# Side-chain replacements in a nanobody against a fungal tautomerase-like protein

The target was a tautomerase cis-CaaD-like domain-containing protein from Pleosporineae.

Target sequence: MPHYMVYHSCDISQQQYQAFASALTKLHCDLFSAPSAFVNITFLPSPSSSSTSTSSPTVHTFVGAHSHPTNFIHAHLRPRGPSNAPKLHTLVTTTMALWSEHIGTDSGRLDDVKALHNVFIFEDLVAGAEQGFVVPRAGGEGEWARENMGEFERREREGDEGMGRLVGELKAKMGE

Starting nanobody, numbered sequentially along the chain: EVQLVESGGGLVQAGGSLRLSCVASGITISDKVMAWYRQPPGNERDWVATIFEKVTFAADSVKGRFTVSRDNAKNTLYLQMNSLEPEDTATYYCWDGSGYIWGQGTLVTVSS

A model of the two together, with the target as the first chain:
Amino acid sequence: MPHYMVYHSCDISQQQYQAFASALTKLHCDLFSAPSAFVNITFLPSPSSSSTSTSSPTVHTFVGAHSHPTNFIHAHLRPRGPSNAPKLHTLVTTTMALWSEHIGTDSGRLDDVKALHNVFIFEDLVAGAEQGFVVPRAGGEGEWARENMGEFERREREGDEGMGRLVGELKAKMGE
Amino acid sequence: EVQLVESGGGLVQAGGSLRLSCVASGITISDKVMAWYRQPPGNERDWVATIFEKVTFAADSVKGRFTVSRDNAKNTLYLQMNSLEPEDTATYYCWDGSGYIWGQGTLVTVSS
Repeated sequence: MPHYMVYHSCDISQQQYQAFASALTKLHCDLFSAPSAFVNITFLPSPSSSSTSTSSPTVHTFVGAHSHPTNFIHAHLRPRGPSNAPKLHTLVTTTMALWSEHIGTDSGRLDDVKALHNVFIFEDLVAGAEQGFVVPRAGGEGEWARENMGEFERREREGDEGMGRLVGELKAKMGE
Repeated sequence: EVQLVESGGGLVQAGGSLRLSCVASGITISDKVMAWYRQPPGNERDWVATIFEKVTFAADSVKGRFTVSRDNAKNTLYLQMNSLEPEDTATYYCWDGSGYIWGQGTLVTVSS
């Protein structure tokens, strides 16, 4: 259900995309018990302004009124209320550690082109649809899964491997 | 029922070391996000260190001095605290991020 938008000015390889996306998906699912098939991570590259071309870069970032290309993450989550603060703190700090493990550095410095300069969490996903299913409120995943299990299984039988992984994941959680 | 039980706290002189333990029951902690927090006297709980899969990291105030680890066979989380300072005096809590579960805490007092 969440959408992580990873804006980056540094070079990131396809292997790094996959490693970071996999780890961040698992982190989100561990913290919030979300189905992994409904965790969204989009990488949005922003070429460096140091290009030898005379054309301007397509993305411009300013920090403290000065031009600085940065890497940063916006995470859009379903609201869970104020008691959720330790989980959100853990999400922020662990995401920073995953960045340094898989992509760049842990310096936080503006002059480090591989640093993750900020991670901001927005609890603003108040409504949505994903893969043709209306997204439940946070905490409503159990009822939502029961209501939609027949359709998940039908799509699995029709060759949707992602639904097959989802069905297996949901049944394991329901058996706990 | 899920329980986290901390132990290993006590009185130690500045510059000393302690290892805290957190034994989990009712859950398996392998590959879960787990953390240590501390509450200094008269203050709020502060984050200390987190472990997730093979990644560990700590707050700047304890970085290089404290190391979080776990023993999956014993279902136990550890905090190795070295070069202790009086400012490290606090009740230390184990936290299971997935279940939102806290332990009862173990008191660490660092004397000058």

All structures and binding effects described here were computed, and none was measured.

## The CDR loops along the target's helices

The first round tested G97D in CDR3, where glycine made a backbone hydrogen bond to the target's K87. Modeling suggested that it greatly loosened binding relative to the parent, the best design so far. No reliable pose emerged. A carboxylate may have been unwelcome near the target's hydrophobic L31 and acidic D30.

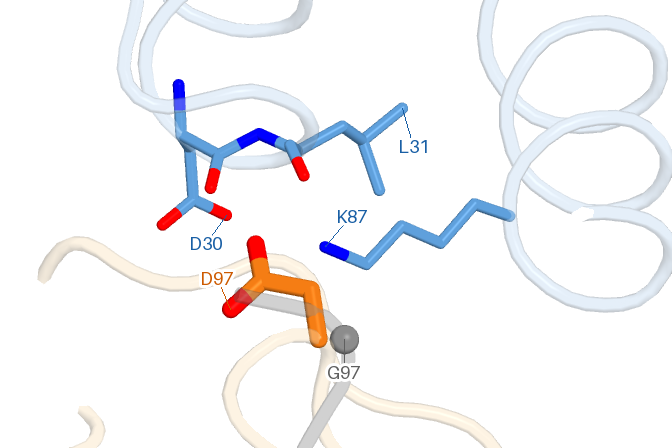
G97D near the target's D30, L31 and K87, with the old side chain gray, the new one orange and target residues blue. Dashes in these pictures mark polar contacts in a single prediction; the text counts only contacts that most of the models share.

Next came S98Y, at a serine whose backbone also bonded to the target's K87. The variant was predicted to be a far worse binder than the parent. It too lacked a convincing pose, perhaps because the ring needed more room than the site offered.

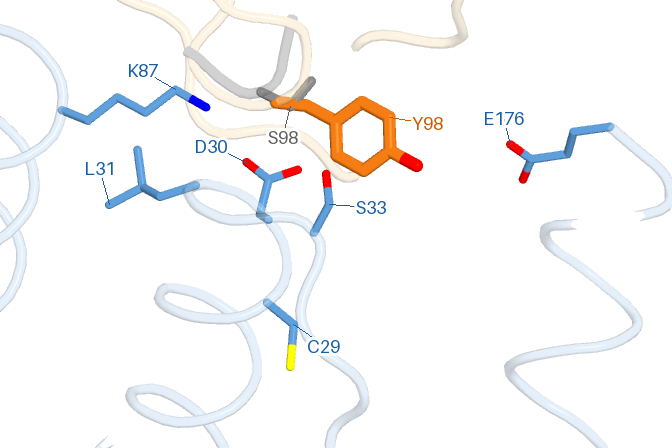
S98Y near the target's D30, L31, S33 and K87.

F57H/W95F replaced two aromatic residues: F57 in CDR2 lay against the target's T93, T94 and A97, and W95 against its P86, K87 and T90. The computed outcome was flat, and the parent stayed. Histidine kept T93 and A97, phenylalanine kept only P86, and the binder's E53 gained a salt bridge to the target's K26. Gains may have offset losses, or the lost packing may have mattered little.

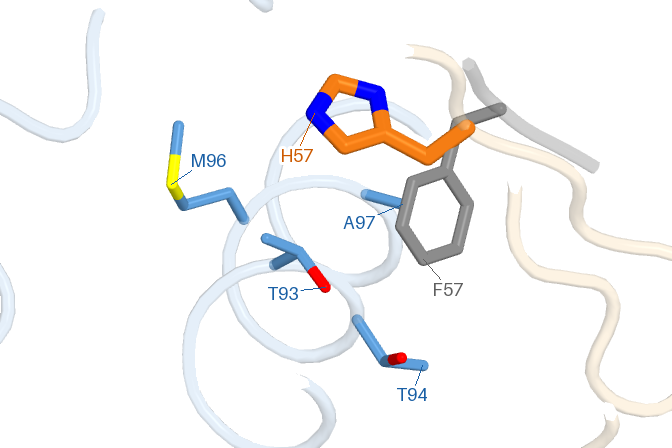
F57H beside the target's T93, T94 and A97.

G97V returned to the glycine bonded to the target's K87. The modeled complex suggested tighter binding, and this variant became the parent. Valine packed against the target's L31, K87 and T90, while the binder's S98 gained a hydrogen bond to the backbone of target D30. Although the binder's W47 and W95 lost some contacts, a compact nonpolar group probably filled space that glycine left empty and aspartate suited poorly.

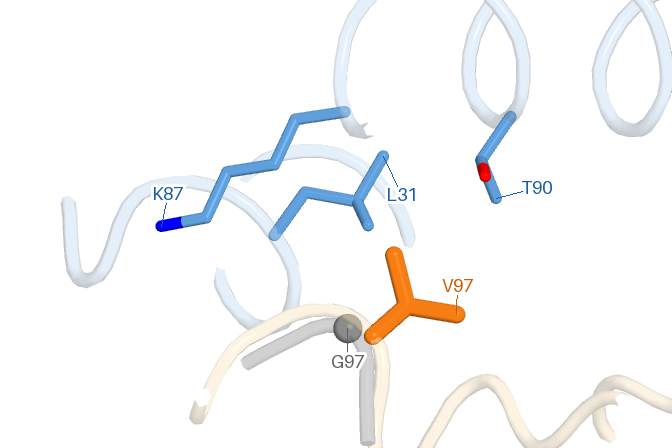
G97V among the target's L31, K87 and T90.

## CDR1 and CDR3 around target D30

V33T altered a CDR1 valine that touched the target's L31 and T90 and made a backbone hydrogen bond to its D30. The variant was a worse predicted binder than the parent. Threonine added a hydrogen bond to D30 but lost T90, and the binder's K32 and S98 each gave up a D30 contact. The new bond apparently did not repay those losses in this parent.

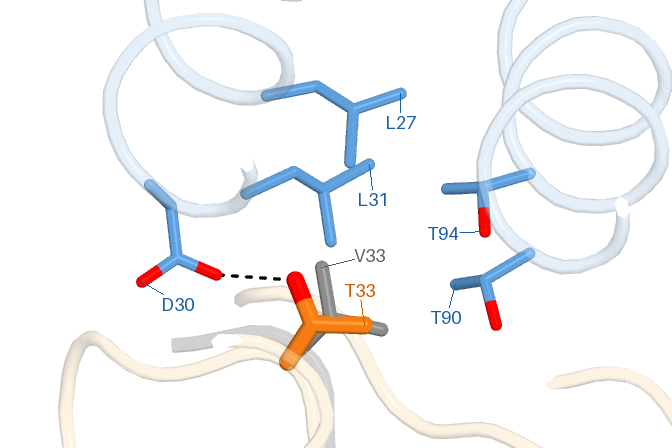
V33T near the target's D30, L31 and T90.

T28I/V33T paired the same replacement with one at T28, which had no stable contact with the target. The computed outcome was negative for binding. I28 also stayed clear of the target and T33 behaved as before, so V33T probably accounted for the decline.

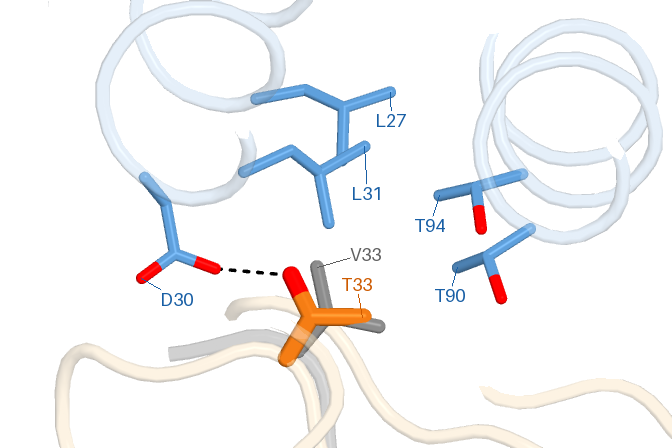
V33T, from the T28I/V33T variant, near the target's D30, L31 and T90.

In the S98N/Y100F round, the parent's serine contacted the target's D30, L31 and K87, while its tyrosine touched K87 and bonded to the backbone of target S83. Modeling suggested looser binding, so the G97V parent remained. Asparagine added hydrogen bonds to the target's S33 and K87, and phenylalanine lost the S83 bond but touched P86. Crowding at position 98 or the missing hydroxyl could have been responsible; this pair could not separate them.

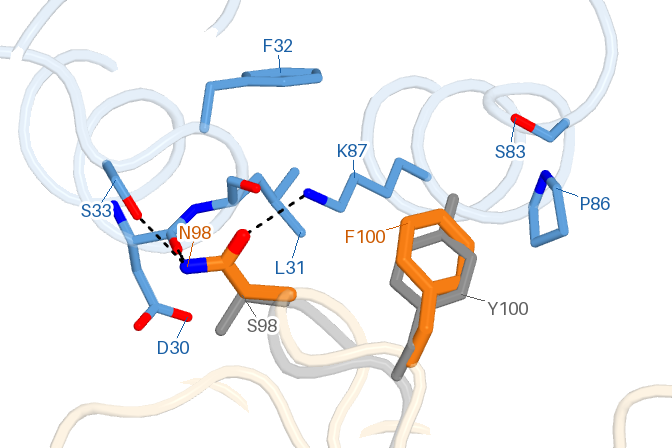
S98N/Y100F near the target's D30, L31, S33, S83, P86 and K87.

## CDR2 and the target helix from T90 to E101

A58Y enlarged a residue with no lasting target contact. The variant was predicted to bind about as well as the parent and was not kept. Tyrosine made no steady contact either, which probably explained the indifference.

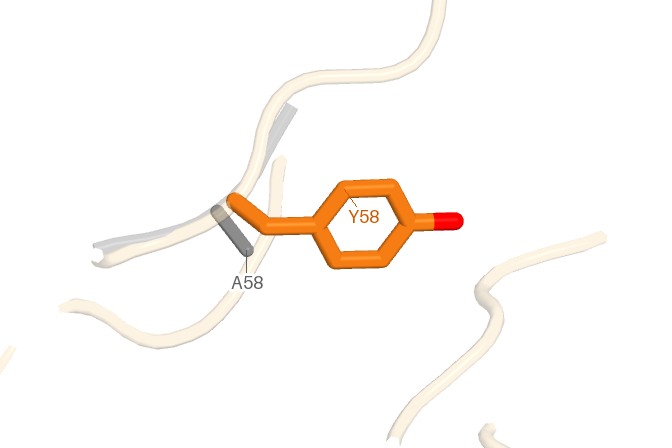
A58Y, with no target residue close enough to be drawn.

K54R changed a lysine that formed a salt bridge with the target's E101 in the starting design but had no steady contact in this parent. The computed outcome was flat, leaving the parent in place. Arginine only grazed E101, presumably too lightly to help.

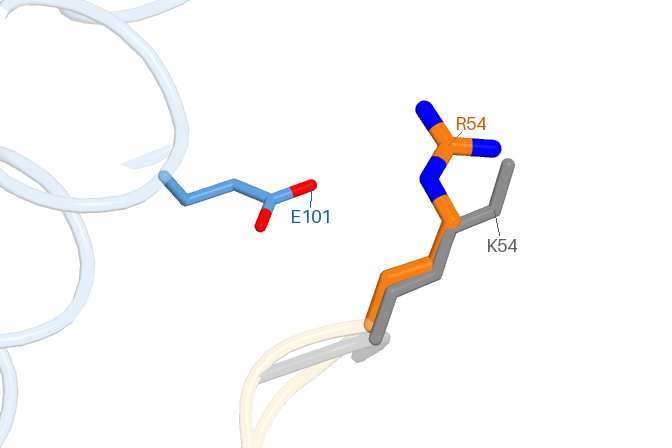
K54R near the target's E101.

K54R/F57A combined that replacement with removal of the ring lying on the target's T93, T94 and A97. The modeled complex indicated tighter binding, and both replacements entered the parent. Alanine touched only T93, R54 formed a salt bridge with E101, and the framework residue W47 packed against the target's H89 and T93. Elsewhere, the binder's V33 traded target T90 for packing on D30. Since K54R alone had been neutral, F57A seemed necessary for the gain, perhaps letting the nanobody settle differently against the helix.

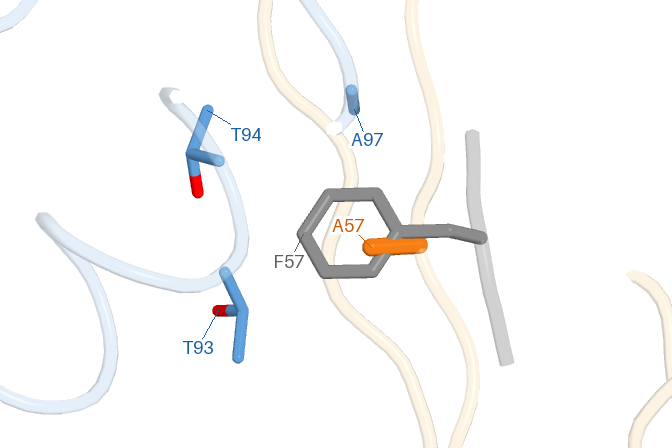
F57A, from the K54R/F57A variant, beside the target's T93, T94 and A97.

## The edges and center of the interface

D31E lengthened a CDR1 residue that just brushed the target's D30. The variant was, by prediction, about as good a binder as the parent, which was retained. Glutamate remained equally marginal and kept the same charge, so probably little had changed for the target.

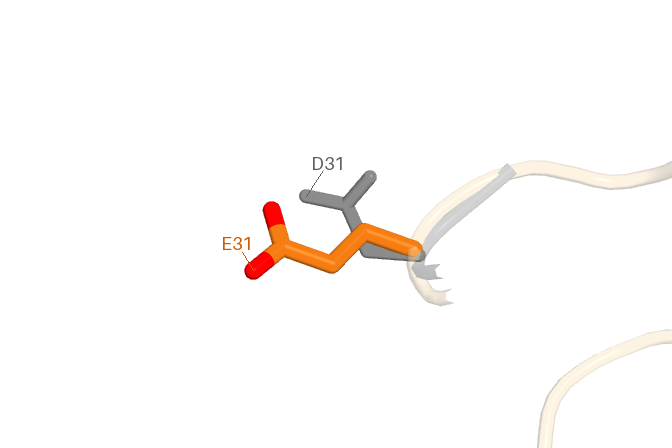
D31E, with no target residue near enough to be shown.

T50Q/S98Y changed a threonine in faint contact with the target's T90 and T94, along with the serine that lay against its D30 and L31 and bonded to K87. The computed outcome was strongly negative. Glutamine hydrogen-bonded to the target's T90, T93 and T94, but tyrosine lost L31 and the K87 bond, resting on target D30 and S33. The earlier S98Y result made tyrosine the likelier cause and left the effect of T50Q unknown.

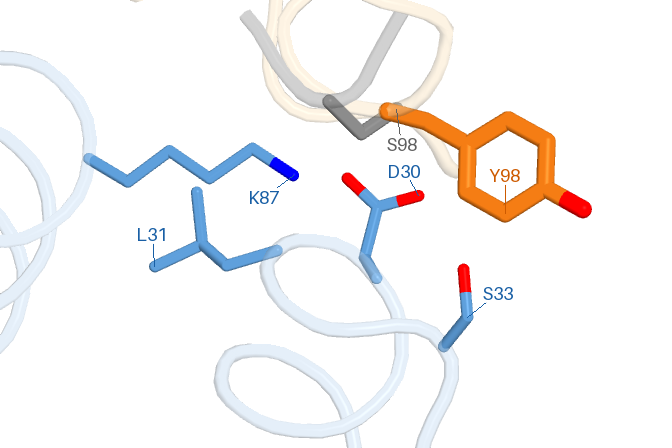
S98Y, from the T50Q/S98Y variant, near the target's D30, L31, S33 and K87.

S98V placed a smaller, branched residue at that serine's site beside the target's D30, L31 and K87. Modeling suggested looser binding than the parent's. Valine made only slight contact with all three and lost the backbone bond to K87, while the binder's K32 and V33 lost their hold on D30. Even modest bulk here seemed to push the loops away from the target.

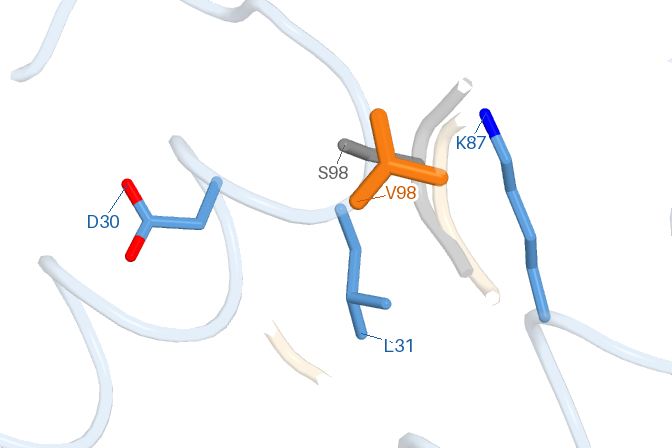
S98V near the target's D30, L31 and K87.

R54K reversed an earlier replacement, removing the arginine paired with the target's E101. The variant was predicted to match the parent, and arginine stayed. Lysine made no steady contact, so the salt bridge apparently contributed little. This pointed to F57A as the main source of the earlier gain.

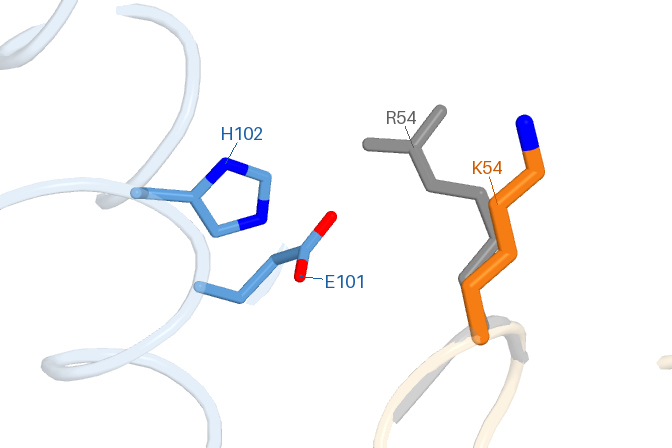
R54K near the target's E101 and H102.

Y100F alone removed the hydroxyl from the tyrosine that bonded to the backbone of target S83 and touched K87. The computed outcome was flat, and the parent was unchanged. The ring still lay against K87, suggesting that the hydrogen bond was dispensable and that asparagine had caused the decline with S98N/Y100F, although the parents differed.

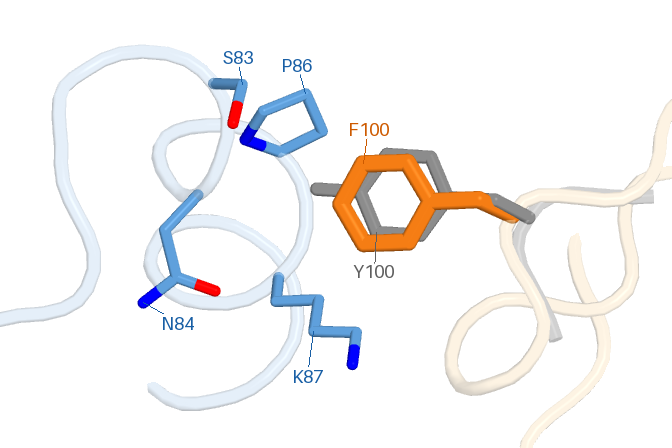
Y100F near the target's S83, P86 and K87.

V33S shrank the valine that now packed against the target's D30 and L31 and bonded to D30 through its backbone. The modeled complex suggested no real change in binding, and valine stayed. Serine kept the backbone bond and added another to D30, but the packing and the binder's K32 salt bridge to D30 disappeared. This trade may have cost less than V33T had because the present parent had no contact between position 33 and target T90 to lose.

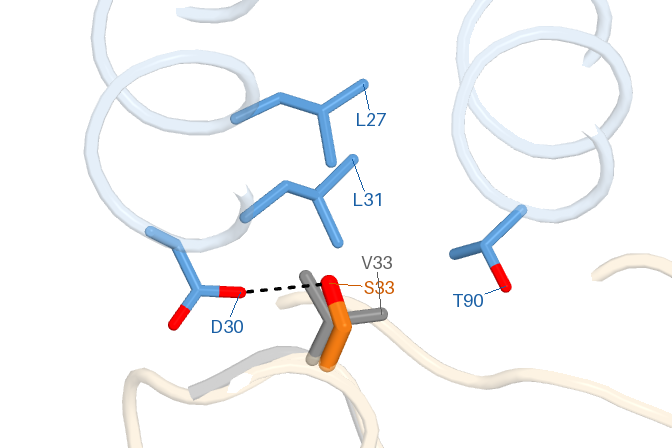
V33S near the target's L27, D30 and L31.

S98G removed the side chain that rested on the target's D30 and L31, at the residue whose backbone bonded to K87. The variant was predicted to be a better binder and became the parent. Glycine kept the K87 bond, while the binder's K32 gained packing on target D30 and its F52 on target L98. With larger residues faring poorly here, the likely explanation was that the backbone fitted best with nothing in its way.

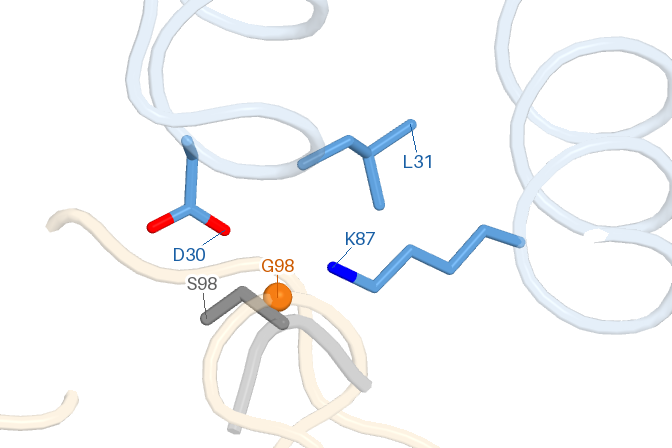
S98G near the target's D30, L31 and K87.

## The interface as a whole

The best design carried K54R/F57A/G97V/S98G. It had a confidently modeled interface and was predicted to bind far better than the starting nanobody.

Final sequence: EVQLVESGGGLVQAGGSLRLSCVASGITISDKVMAWYRQPPGNERDWVATIFERVTAAADSVKGRFTVSRDNAKNTLYLQMNSLEPEDTATYYCWDVGGYIWGQGTLVTVSS

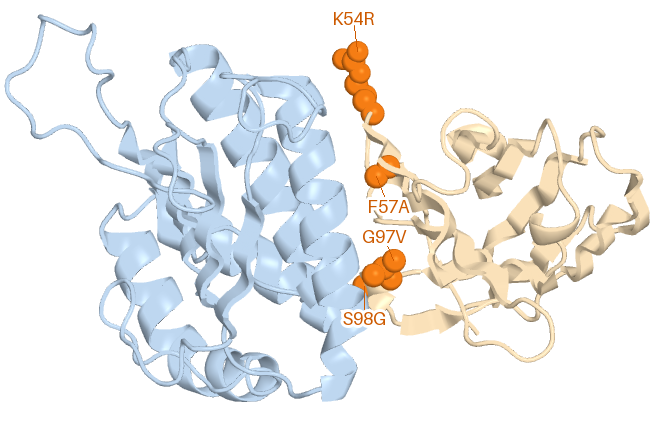
The final complex, with the target pale blue, the binder pale orange and side chains that differ from the start shown as orange spheres.

For this target, the predictions favored a close-fitting CDR3: a compact hydrophobic residue at binder position 97 against the target's L31, K87 and T90, followed by glycine at 98 with its backbone bonded to K87. They also favored alanine over phenylalanine at binder position 57, opposite target T93.

The binder's K32 and V33 held the target's D30, and E53 paired with its K26. Further packing came from the binder's F52 on target K26, L27, T94 and L98, V55 on A97, L98 and E101, W47 on H89 and T93, and W95 on P86. These contacts described the model, but most were not tested individually. Binder positions 31, 54, 58 and 100 tolerated the replacements tried.

The predictions disfavored aspartate at binder position 97, side chains larger than serine at 98 and, in the parent tested, threonine at 33. Extra hydrogen bonds did not by themselves improve predicted binding; the gains appeared to come from matching side-chain size and polarity to the space available.